The target is antibiotic biosynthesis monooxygenase from an Alphaproteobacteria bacterium.

Target sequence: MGGEPMLIVTGEIEIDPAAAEALRAAALPMMEATAREPGCRFYRFYQDVGRPGVFRVYEEWESQADLDAHMTTPHMAEWRRALGEIGVRRRQVRILSGATVREL

Starting nanobody, numbered sequentially along the chain: QVQLQESGGGLVQAGGSLRLSCAASGSNLRIIYAGWYRQAPGKQRELLASITDRGYTYYADSVKDRFTISRDNAKNTVYLQINSLKPEDTAVYYCNSDILGRGGYINNYWGQGTQVTVSS

Here is the predicted structure of the unmutated complex.
Amino acid sequence: MGGEPMLIVTGEIEIDPAAAEALRAAALPMMEATAREPGCRFYRFYQDVGRPGVFRVYEEWESQADLDAHMTTPHMAEWRRALGEIGVRRRQVRILSGATVREL
Amino acid sequence: QVQLQESGGGLVQAGGSLRLSCAASGSNLRIIYAGWYRQAPGKQRELLASITDRGYTYYADSVKDRFTISRDNAKNTVYLQINSLKPEDTAVYYCNSDILGRGGYINNYWGQGTQVTVSS
């Protein structure tokens, strides 16, 4: 059970490329606060190299309960507020379960 | 197309109560998270309460004894009961929701807001 990711959460956020710096400014404290949460094993945003307005989040959580608690945190609320001000054109996120980890 | 529609706002005297509703319309959807926010003139939008489809709730300290969030999954609707209202509760109240739709994707939506005005 412990030691391997139980849930992977990943997806894209698309914004006006002109707002990329605003997204970065909101994302930094979001990543820092989320990293302190129980059960958060990994949480980062990545900018698409060919589409400067597209960002991908990649998350690893130990359990569904940890992910559920994450959804109602104050820093998630602040993240949602910030995205509302920035203007999100498209956001699509998936939860993947049942994966096992092997090194290549 | 998914839309969120708030209702239940209005003018109320201090000490009164209102029940706000946030209904999600569309086919093949399920509310995963819903949060109620408010925004007074000149201020940032603030989170008041939230609820998930698994029953986790959050309340801001400023409202935790007066506001109650609940949901009706059959109607795809989330409610905010707001009691013992004060003039400082005057604001536009917004619903924000993560909704699971077709293809298994979760998207986020905001409603247009409903005005609550509390007179002294």
């Amino acid at each position: 059970m412990g030691g391997e990711p139980m849930l992977i959460v990943t997806g894209e956020i698309e914004i006006d490329p002109a707002a990329a710096e605003a997204l970065r400014a909101a994302a930094l404290p979001m990543m820092e606060a989320t990293a302190r949460e129980p059960g958060c094993r990994f949480y980062r945003f990545y900018q698409d190299v060919g589409r400067p307005g597209v960002f991908r989040v990649y998350e690893e959580w130990e359990s569904q309960a940890d992910l559920d608690a994450h959804m109602t945190t104050p820093h998630m609320a602040e993240w949602r507020r910030a995205l509302g001000e920035i203007g999100v054109r498209r956001r699509q996120v998936r939860i993947l379960s049942g994966a096992t980890v092997r090194e290549l | 197309q998914v839309q969120l529609q708030e209702s239940g706002g209005g003018l109320v005297q201090a000490g009164g109560s209102l029940r706000l509703s946030c209904a999600a319309s569309g086919s093949n959807l399920r509310i995963i998270y819903a949060g109620w926010y408010r925004q007074a003139p000149g201020k940032q939008r603030e989170l008041l309460a939230s609820i998930t489809d698994r029953g986790y709730t959050y309340y801001a300290d400023s409202v935790k004894d007066r506001f109650t969030i609940s949901r009706d999954n059959a109607k795809n609707t989330v409610y905010l009961q707001i009691n013992s209202l004060k003039p400082e509760d005057t604001a536009v109240y917004y619903c924000n929701s993560d909704i699971l739709g077709r293809g298994g994707y979760i998207n986020n939506y905001w409603g247009q807001g409903t005005q609550v005005t509390v007179s002294s």

All structures and binding outcomes here are computed predictions, not assay results.

## Mutant 1: Tyr33→Glu

Q: Binder Tyr33, in CDR1, rests against target Met71 and Arg80. Is any binding benefit predicted from Tyr33→Glu?

A: None. It is a large predicted liability, and the mutant cannot be placed reliably on the target. Glutamate could pair with arginine, but probably cannot replace the ring's broad surface. The starting design remains the reference.

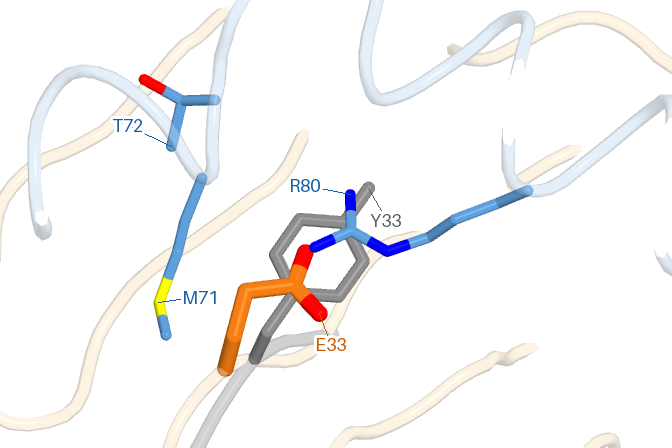
Tyr33→Glu near target Met71, Thr72 and Arg80, with the old side chain gray, the new one orange and target residues blue. Only one of the repeated predictions is pictured each time, with dashes for its possible hydrogen bonds; only those that persist from model to model count as bonds in the text.

## Mutant 2: Ser50→Trp

Q: Binder Ser50, in CDR2, only grazes target Thr72. Is Ser50→Trp likely to hurt the interaction?

A: Yes, it likely hurts badly. No dependable binding arrangement emerges, perhaps because the indole needs more room than this site offers. Ser50 stays.

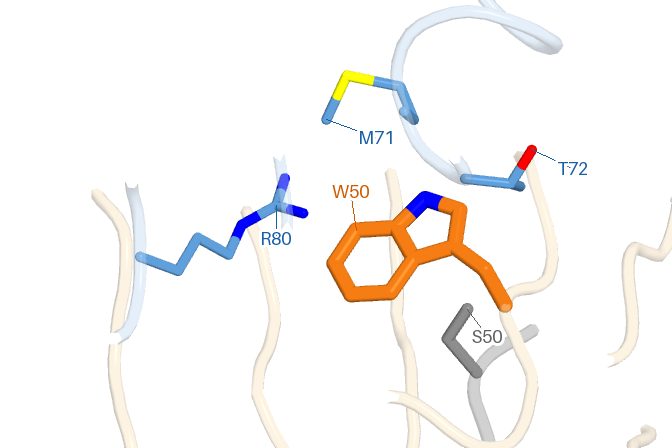
Ser50→Trp near target Met71, Thr72 and Arg80.

## Mutant 3: Tyr58→Arg

Q: Binder Tyr58, in CDR2, also just brushes target Thr72. Does Tyr58→Arg weaken or strengthen the predicted grip?

A: It strengthens it. Arg58 lies against Thr72 and hydrogen-bonds to its backbone, while binder Tyr33 gains contact with the same residue. A long, flexible hydrogen-bond donor seems to suit this helix end. The mutant becomes the reference.

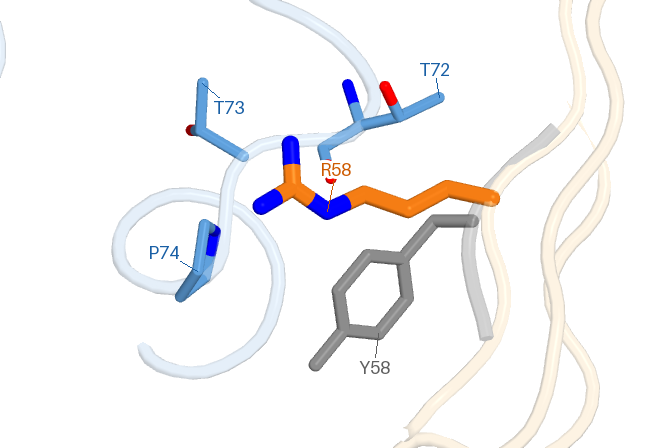
Tyr58→Arg near target Thr72, Thr73 and Pro74.

## Mutant 4: Asn107→Tyr

Q: Binder Asn107, in CDR3, makes faint contact with target strand residues Arg91 and Gln92. Is predicted binding diminished in the Asn107→Tyr mutant?

A: No, it is enhanced. Tyr107 settles against Gln92, probably covering strand surface that the short amide could not reach. The edit is carried forward.

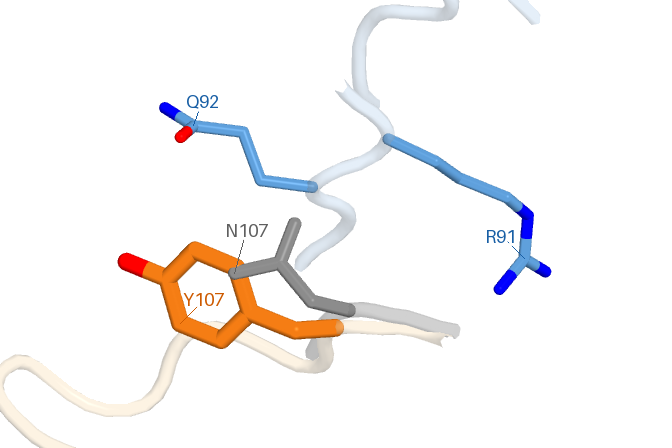
Asn107→Tyr near target Arg91 and Gln92.

## Mutant 5: Ile106→Thr

Q: Binder Ile106, in CDR3, pairs its backbone with that of target Val93 and leans on target Ile95. Any predicted benefit from Ile106→Thr?

A: None, the model treats it as a liability. The backbone hydrogen bond survives, but the Ile95 contact goes. Threonine keeps the branched shape that suits strands, so the cost is probably lost hydrophobic surface. Ile106 stays.

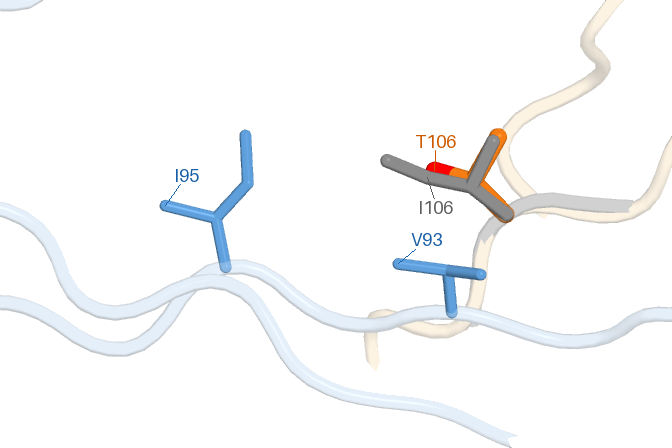
Ile106→Thr near target Val93 and Ile95.

## Mutant 6: Arg54→Asn

Q: Binder Arg54, in CDR2, touches target Gln64 and forms a salt bridge with target Asp68. Is Arg54→Asn likely to hurt the interaction?

A: No, it is predicted to help. Asn54 hydrogen-bonds to Asp68. Binder Thr52 now meets Asp68, Tyr56 meets target Thr72, and Arg58 bonds to the backbone of target Ala69. Binder Ile32, Tyr33 and Tyr37 lose contact with target Met71, Thr72 and Ala77, respectively. The shorter side chain may let CDR2 sit closer to the helix, outweighing the lost salt bridge. This is the new reference.

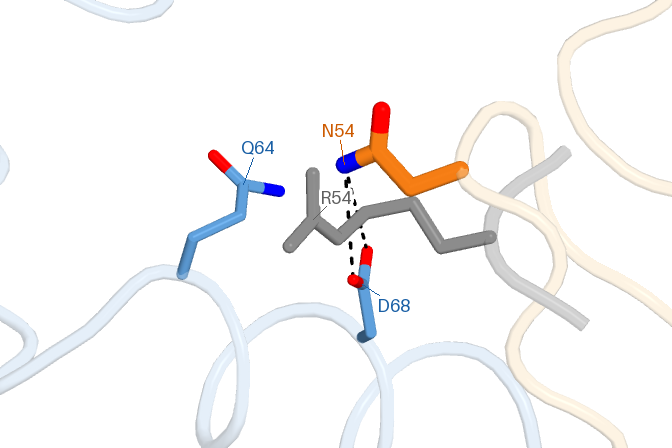
Arg54→Asn near target Gln64 and Asp68.

## Mutant 7: Tyr33→Arg and Tyr56→Ile

Q: Binder Tyr33 contacts target Met71 and Arg80, and binder Tyr56, in CDR2, covers target Asp68, Ala69 and Thr72. Do Tyr33→Arg and Tyr56→Ile together weaken or strengthen the grip?

A: They greatly weaken the predicted grip, and the binder docks differently. Arg33 bonds to the backbone of target Ala35, Cys40 and Arg41, while Ile56 meets target Pro38. Losing both rings may unseat the binder, but neither edit can be blamed alone. Both are dropped.

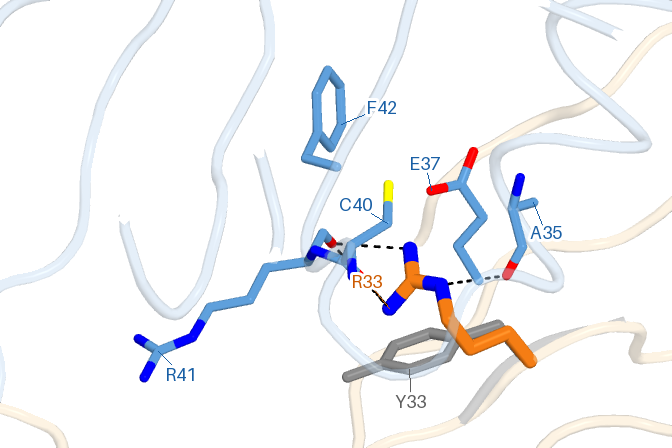
Tyr33→Arg near target Ala35, Cys40 and Arg41, with the old binder laid onto the new pose.

## Mutant 8: Gly104→Leu

Q: Binder Gly104, in CDR3, skims target Arg91 and Gln92. Is predicted binding diminished in the Gly104→Leu mutant?

A: Yes, sharply. Leu104 merely grazes target Val93 and Arg94. Backbone hydrogen bonds from binder Gly103 to Gln92 and binder Ile106 to Arg91 disappear, despite contacts gained outside CDR3. Glycine probably permits a loop shape that aligns with the strand, and it is retained.

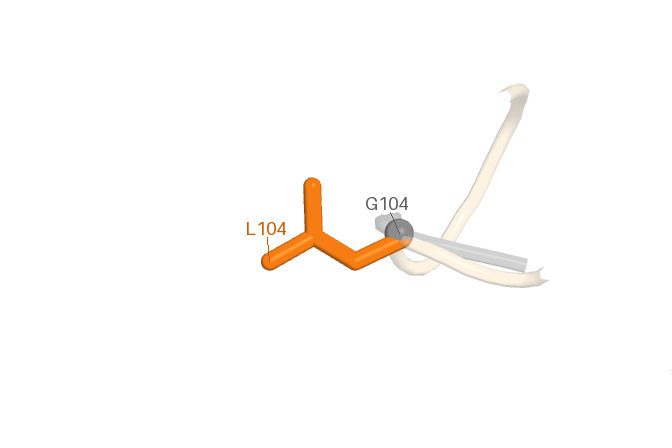
Gly104→Leu, with the old binder laid onto the new pose and no target residue close enough to draw.

## Mutant 9: Arg58→Tyr

Q: Binder Arg58 hydrogen-bonds to target Thr72 and to the backbone at Ala69 and Thr72. Any predicted benefit from Arg58→Tyr?

A: None. The predicted loss is large, and the binder's placement becomes uncertain. The starting design tolerated this tyrosine, so the interface may since have come to depend on arginine's bonds. Arg58 stays.

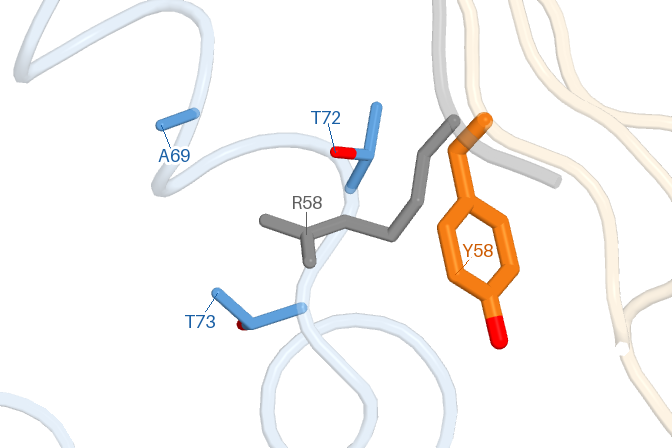
Arg58→Tyr near target Ala69, Thr72 and Thr73.

## Mutant 10: Tyr56→Trp

Q: Binder Tyr56 lies across target Asp68, Ala69 and Thr72. Is Tyr56→Trp likely to hurt the interaction?

A: No, the predicted interaction stays about the same. Trp56 keeps Asp68 and Ala69 and trades Thr72 for target Ala65. Either flat ring apparently covers this helix face adequately. The reference keeps Tyr56.

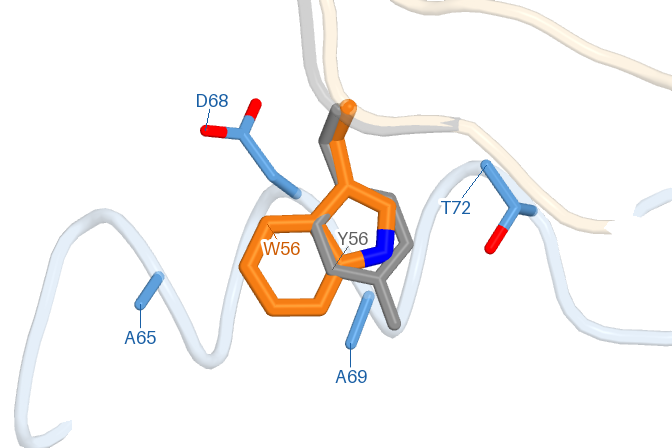
Tyr56→Trp near target Ala65, Asp68, Ala69 and Thr72.

## Mutant 11: Thr52→Ile and Leu100→Ile

Q: Binder Thr52, in CDR2, touches target Asp68, while binder Leu100, in CDR3, has no consistent partner. Do Thr52→Ile and Leu100→Ile weaken or strengthen the predicted grip?

A: They strengthen it. Ile52 keeps Asp68 and reaches target Met71, which binder Tyr33 releases. Ile100 still lacks a partner, but binder Tyr107 now rests on target Arg89 and bonds to its backbone. Hydrophobic contact with methionine is a plausible reason, though the edits are not tested separately. Both enter the reference.

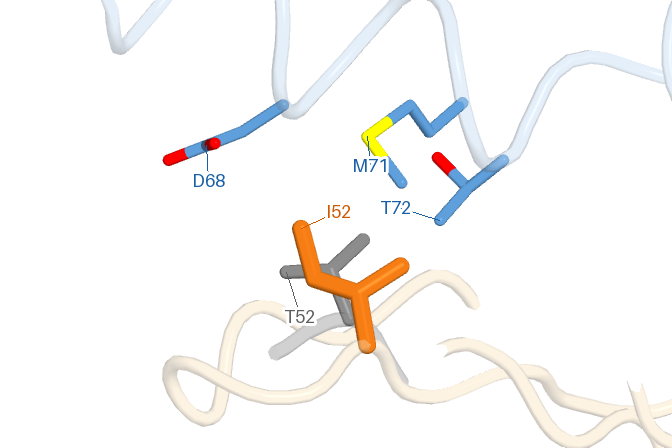
Thr52→Ile near target Asp68, Met71 and Thr72.

## Mutant 12: Arg58→His and Tyr107→Thr

Q: Binder Arg58 bonds to target Ala69 and Thr72 and touches Thr73, while binder Tyr107 engages target Arg89. Is predicted binding diminished with Arg58→His and Tyr107→Thr?

A: Yes, greatly. His58 only brushes Thr72, and Thr107 bonds to the backbone of target Arg91 instead of Arg89. Both shorter side chains probably lack reach, though their shares of the loss are unknown. Neither is kept.

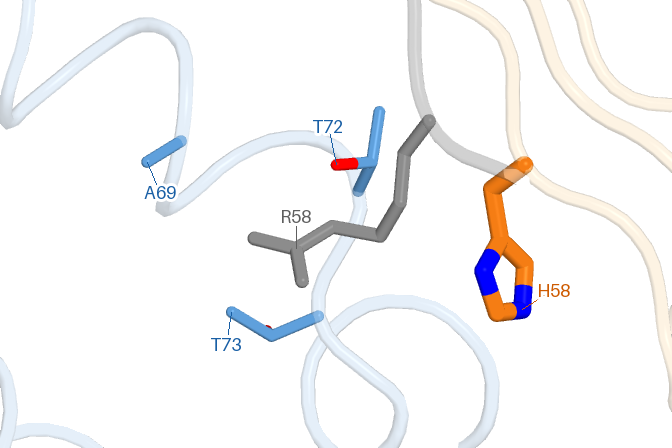
Arg58→His near target Ala69, Thr72 and Thr73.

## Mutant 13: Ser50→His

Q: Binder Ser50 still sits at the fringe of target Thr72. Any predicted benefit from Ser50→His?

A: None, it is a predicted liability. His50 presses against Thr72, but binder Arg58 loses its bond to the backbone of target Ala69. The ring may gain its contact by crowding a more useful neighbor. Ser50 stays.

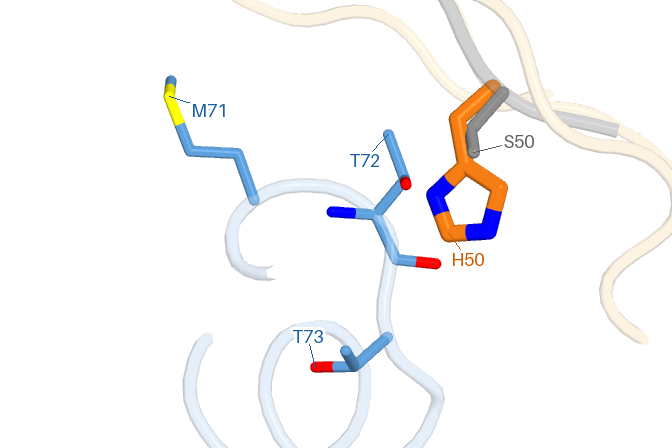
Ser50→His near target Met71, Thr72 and Thr73.

## Mutant 14: Tyr56→Met

Q: Binder Tyr56 spans target Asp68, Ala69 and Thr72. Is Tyr56→Met likely to hurt the interaction?

A: Yes, it likely does. Met56 touches the same residues, yet binder Ile52 loses target Met71 and binder Tyr107 no longer rests on target Arg89. A flexible chain may brace the interface less well than a tyrosine or tryptophan ring. Tyr56 stays.

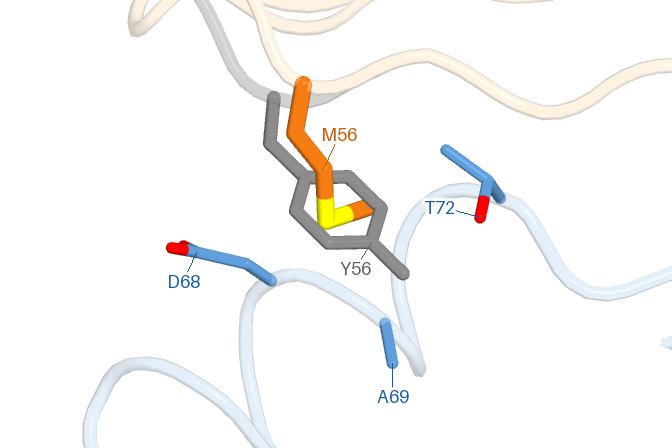
Tyr56→Met near target Asp68, Ala69 and Thr72.

## Mutant 15: Asn108→Tyr

Q: Binder Asn108, in CDR3, lightly touches target Arg80. Does Asn108→Tyr weaken or strengthen the predicted grip?

A: It weakens it greatly. Tyr108 bonds to the Arg80 backbone and meets target Leu83 and Arg91, but the binder shifts. Although other contacts form, binder Tyr56 leaves target Asp68 and Ala69, and binder Arg58 loses its Ala69 bond. Accommodating the ring seems to pull CDR2 away. The edit is dropped.

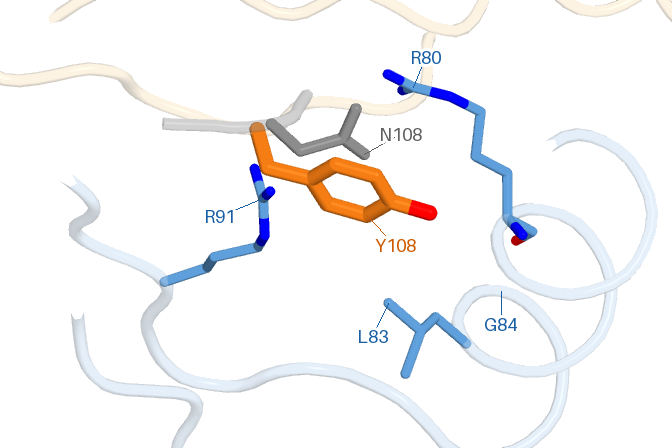
Asn108→Tyr near target Arg80, Leu83 and Arg91, with the old binder laid onto the new pose.

## Mutant 16: Ile52→Phe

Q: Binder Ile52 nestles against target Asp68 and Met71. Is predicted binding diminished in the Ile52→Phe mutant?

A: Yes, severely, and no reliable docking is found. Phenylalanine is also hydrophobic, but probably too bulky for a space that accepts threonine or isoleucine. Ile52 stays.

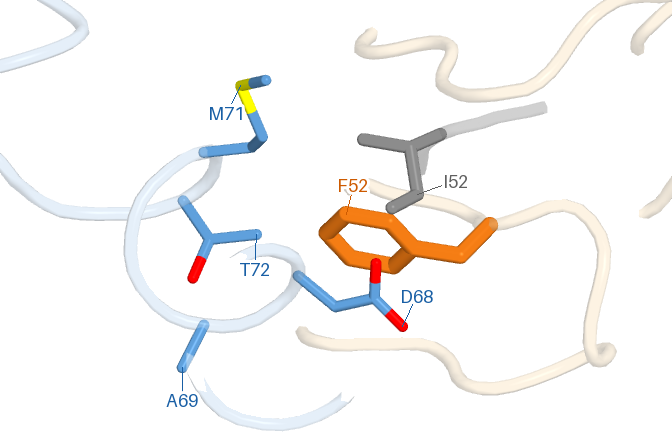
Ile52→Phe near target Asp68, Ala69, Met71 and Thr72.

## Mutant 17: Tyr33→Leu

Q: Binder Tyr33 now rests on target Arg80. Any predicted benefit from Tyr33→Leu?

A: None, the predicted cost is large. Leu33 still touches Arg80, and binder Asn96 gains a hydrogen bond to it, but binder Tyr107 loses target Arg89. The local contacts do not fully explain this result. Since glutamate also fares poorly, the aromatic ring itself may matter. Tyr33 stays.

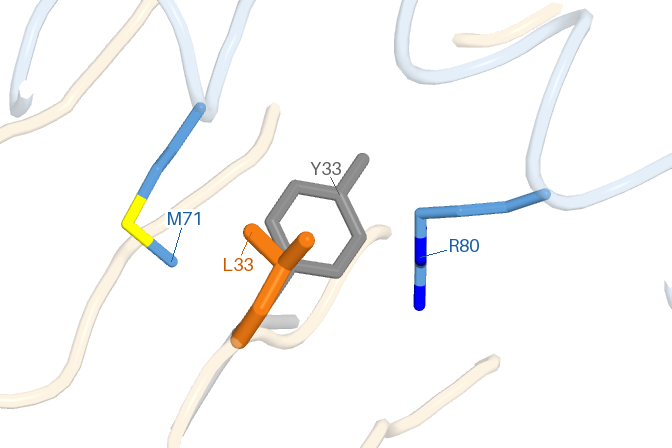
Tyr33→Leu near target Met71 and Arg80.

## Mutant 18: Ser50→Trp

Q: Binder Ser50 remains in glancing contact with target Thr72. Is Ser50→Trp likely to hurt the interaction in the present reference?

A: Yes, it likely hurts badly, again leaving the binder's position unresolved. The intervening edits apparently open no room for an indole. The reference is unchanged.

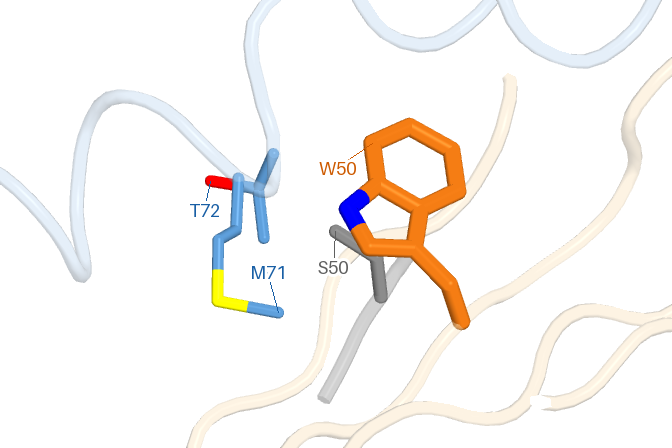
Ser50→Trp near target Met71 and Thr72.

## Mutant 19: Ser50→Tyr and Tyr56→Leu

Q: Binder Ser50 grazes target Thr72, and binder Tyr56 covers Asp68, Ala69 and Thr72. Do Ser50→Tyr and Tyr56→Leu weaken or strengthen the predicted grip?

A: They weaken it greatly, and no trustworthy complex emerges. Crowding at position 50 and loss of the ring at 56 could each contribute. Neither edit is kept.

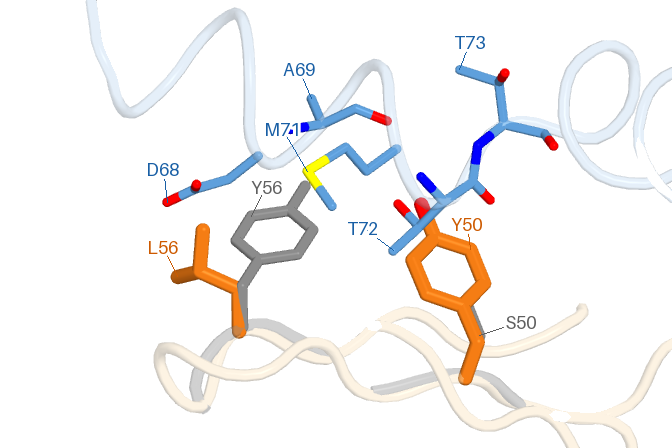
Ser50→Tyr and Tyr56→Leu near target Asp68, Ala69, Met71 and Thr72, with the mutant laid onto the earlier design's pose.

## The final design and what the target favors

Mutant 11 is the best overall, with a confidently modelled interface and far better predicted binding than the start. It carries Thr52→Ile, Arg54→Asn, Tyr58→Arg, Leu100→Ile and Asn107→Tyr.

Final sequence: QVQLQESGGGLVQAGGSLRLSCAASGSNLRIIYAGWYRQAPGKQRELLASIIDNGYTRYADSVKDRFTISRDNAKNTVYLQINSLKPEDTAVYYCNSDIIGRGGYIYNYWGQGTQVTVSS

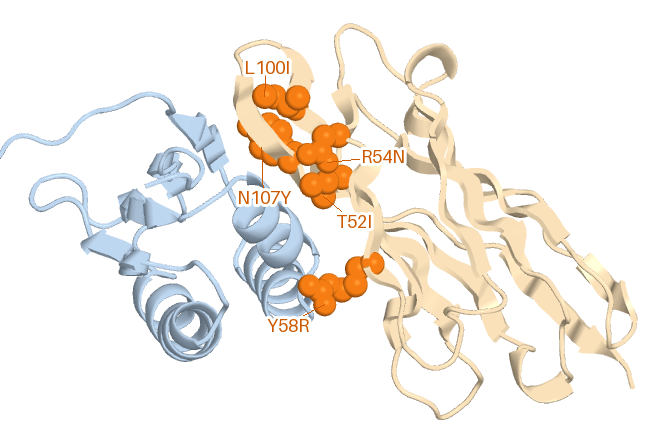
The final complex, with the target pale blue, the binder pale orange and side chains that differ from the start as orange spheres.

Along the target helix from Asp68 to Thr72, the predictions favor a closely fitted CDR2. That means a small residue at binder position 50, a compact hydrophobic one at 52, a short hydrogen-bonding one at 54, an aromatic ring at 56 and arginine at 58 to reach the target backbone.

Target Arg80 is met by binder Tyr33, and both Arg80 and Arg91 form salt bridges with binder Asp98, which is never varied. Along the target strand from Arg89 to Val93, the predictions favor glycine at binder position 104, hydrophobic isoleucine at 106 and tyrosine at 107, with the unvaried Tyr105 resting on target Arg90 and Gln92.

They disfavor rings at binder positions 50, 52 and 108, and the loss of Gly104, Arg58 or the rings at 33 and 56. A new contact is a poor trade when it costs the fit of CDR2 on the helix or CDR3 on the strand.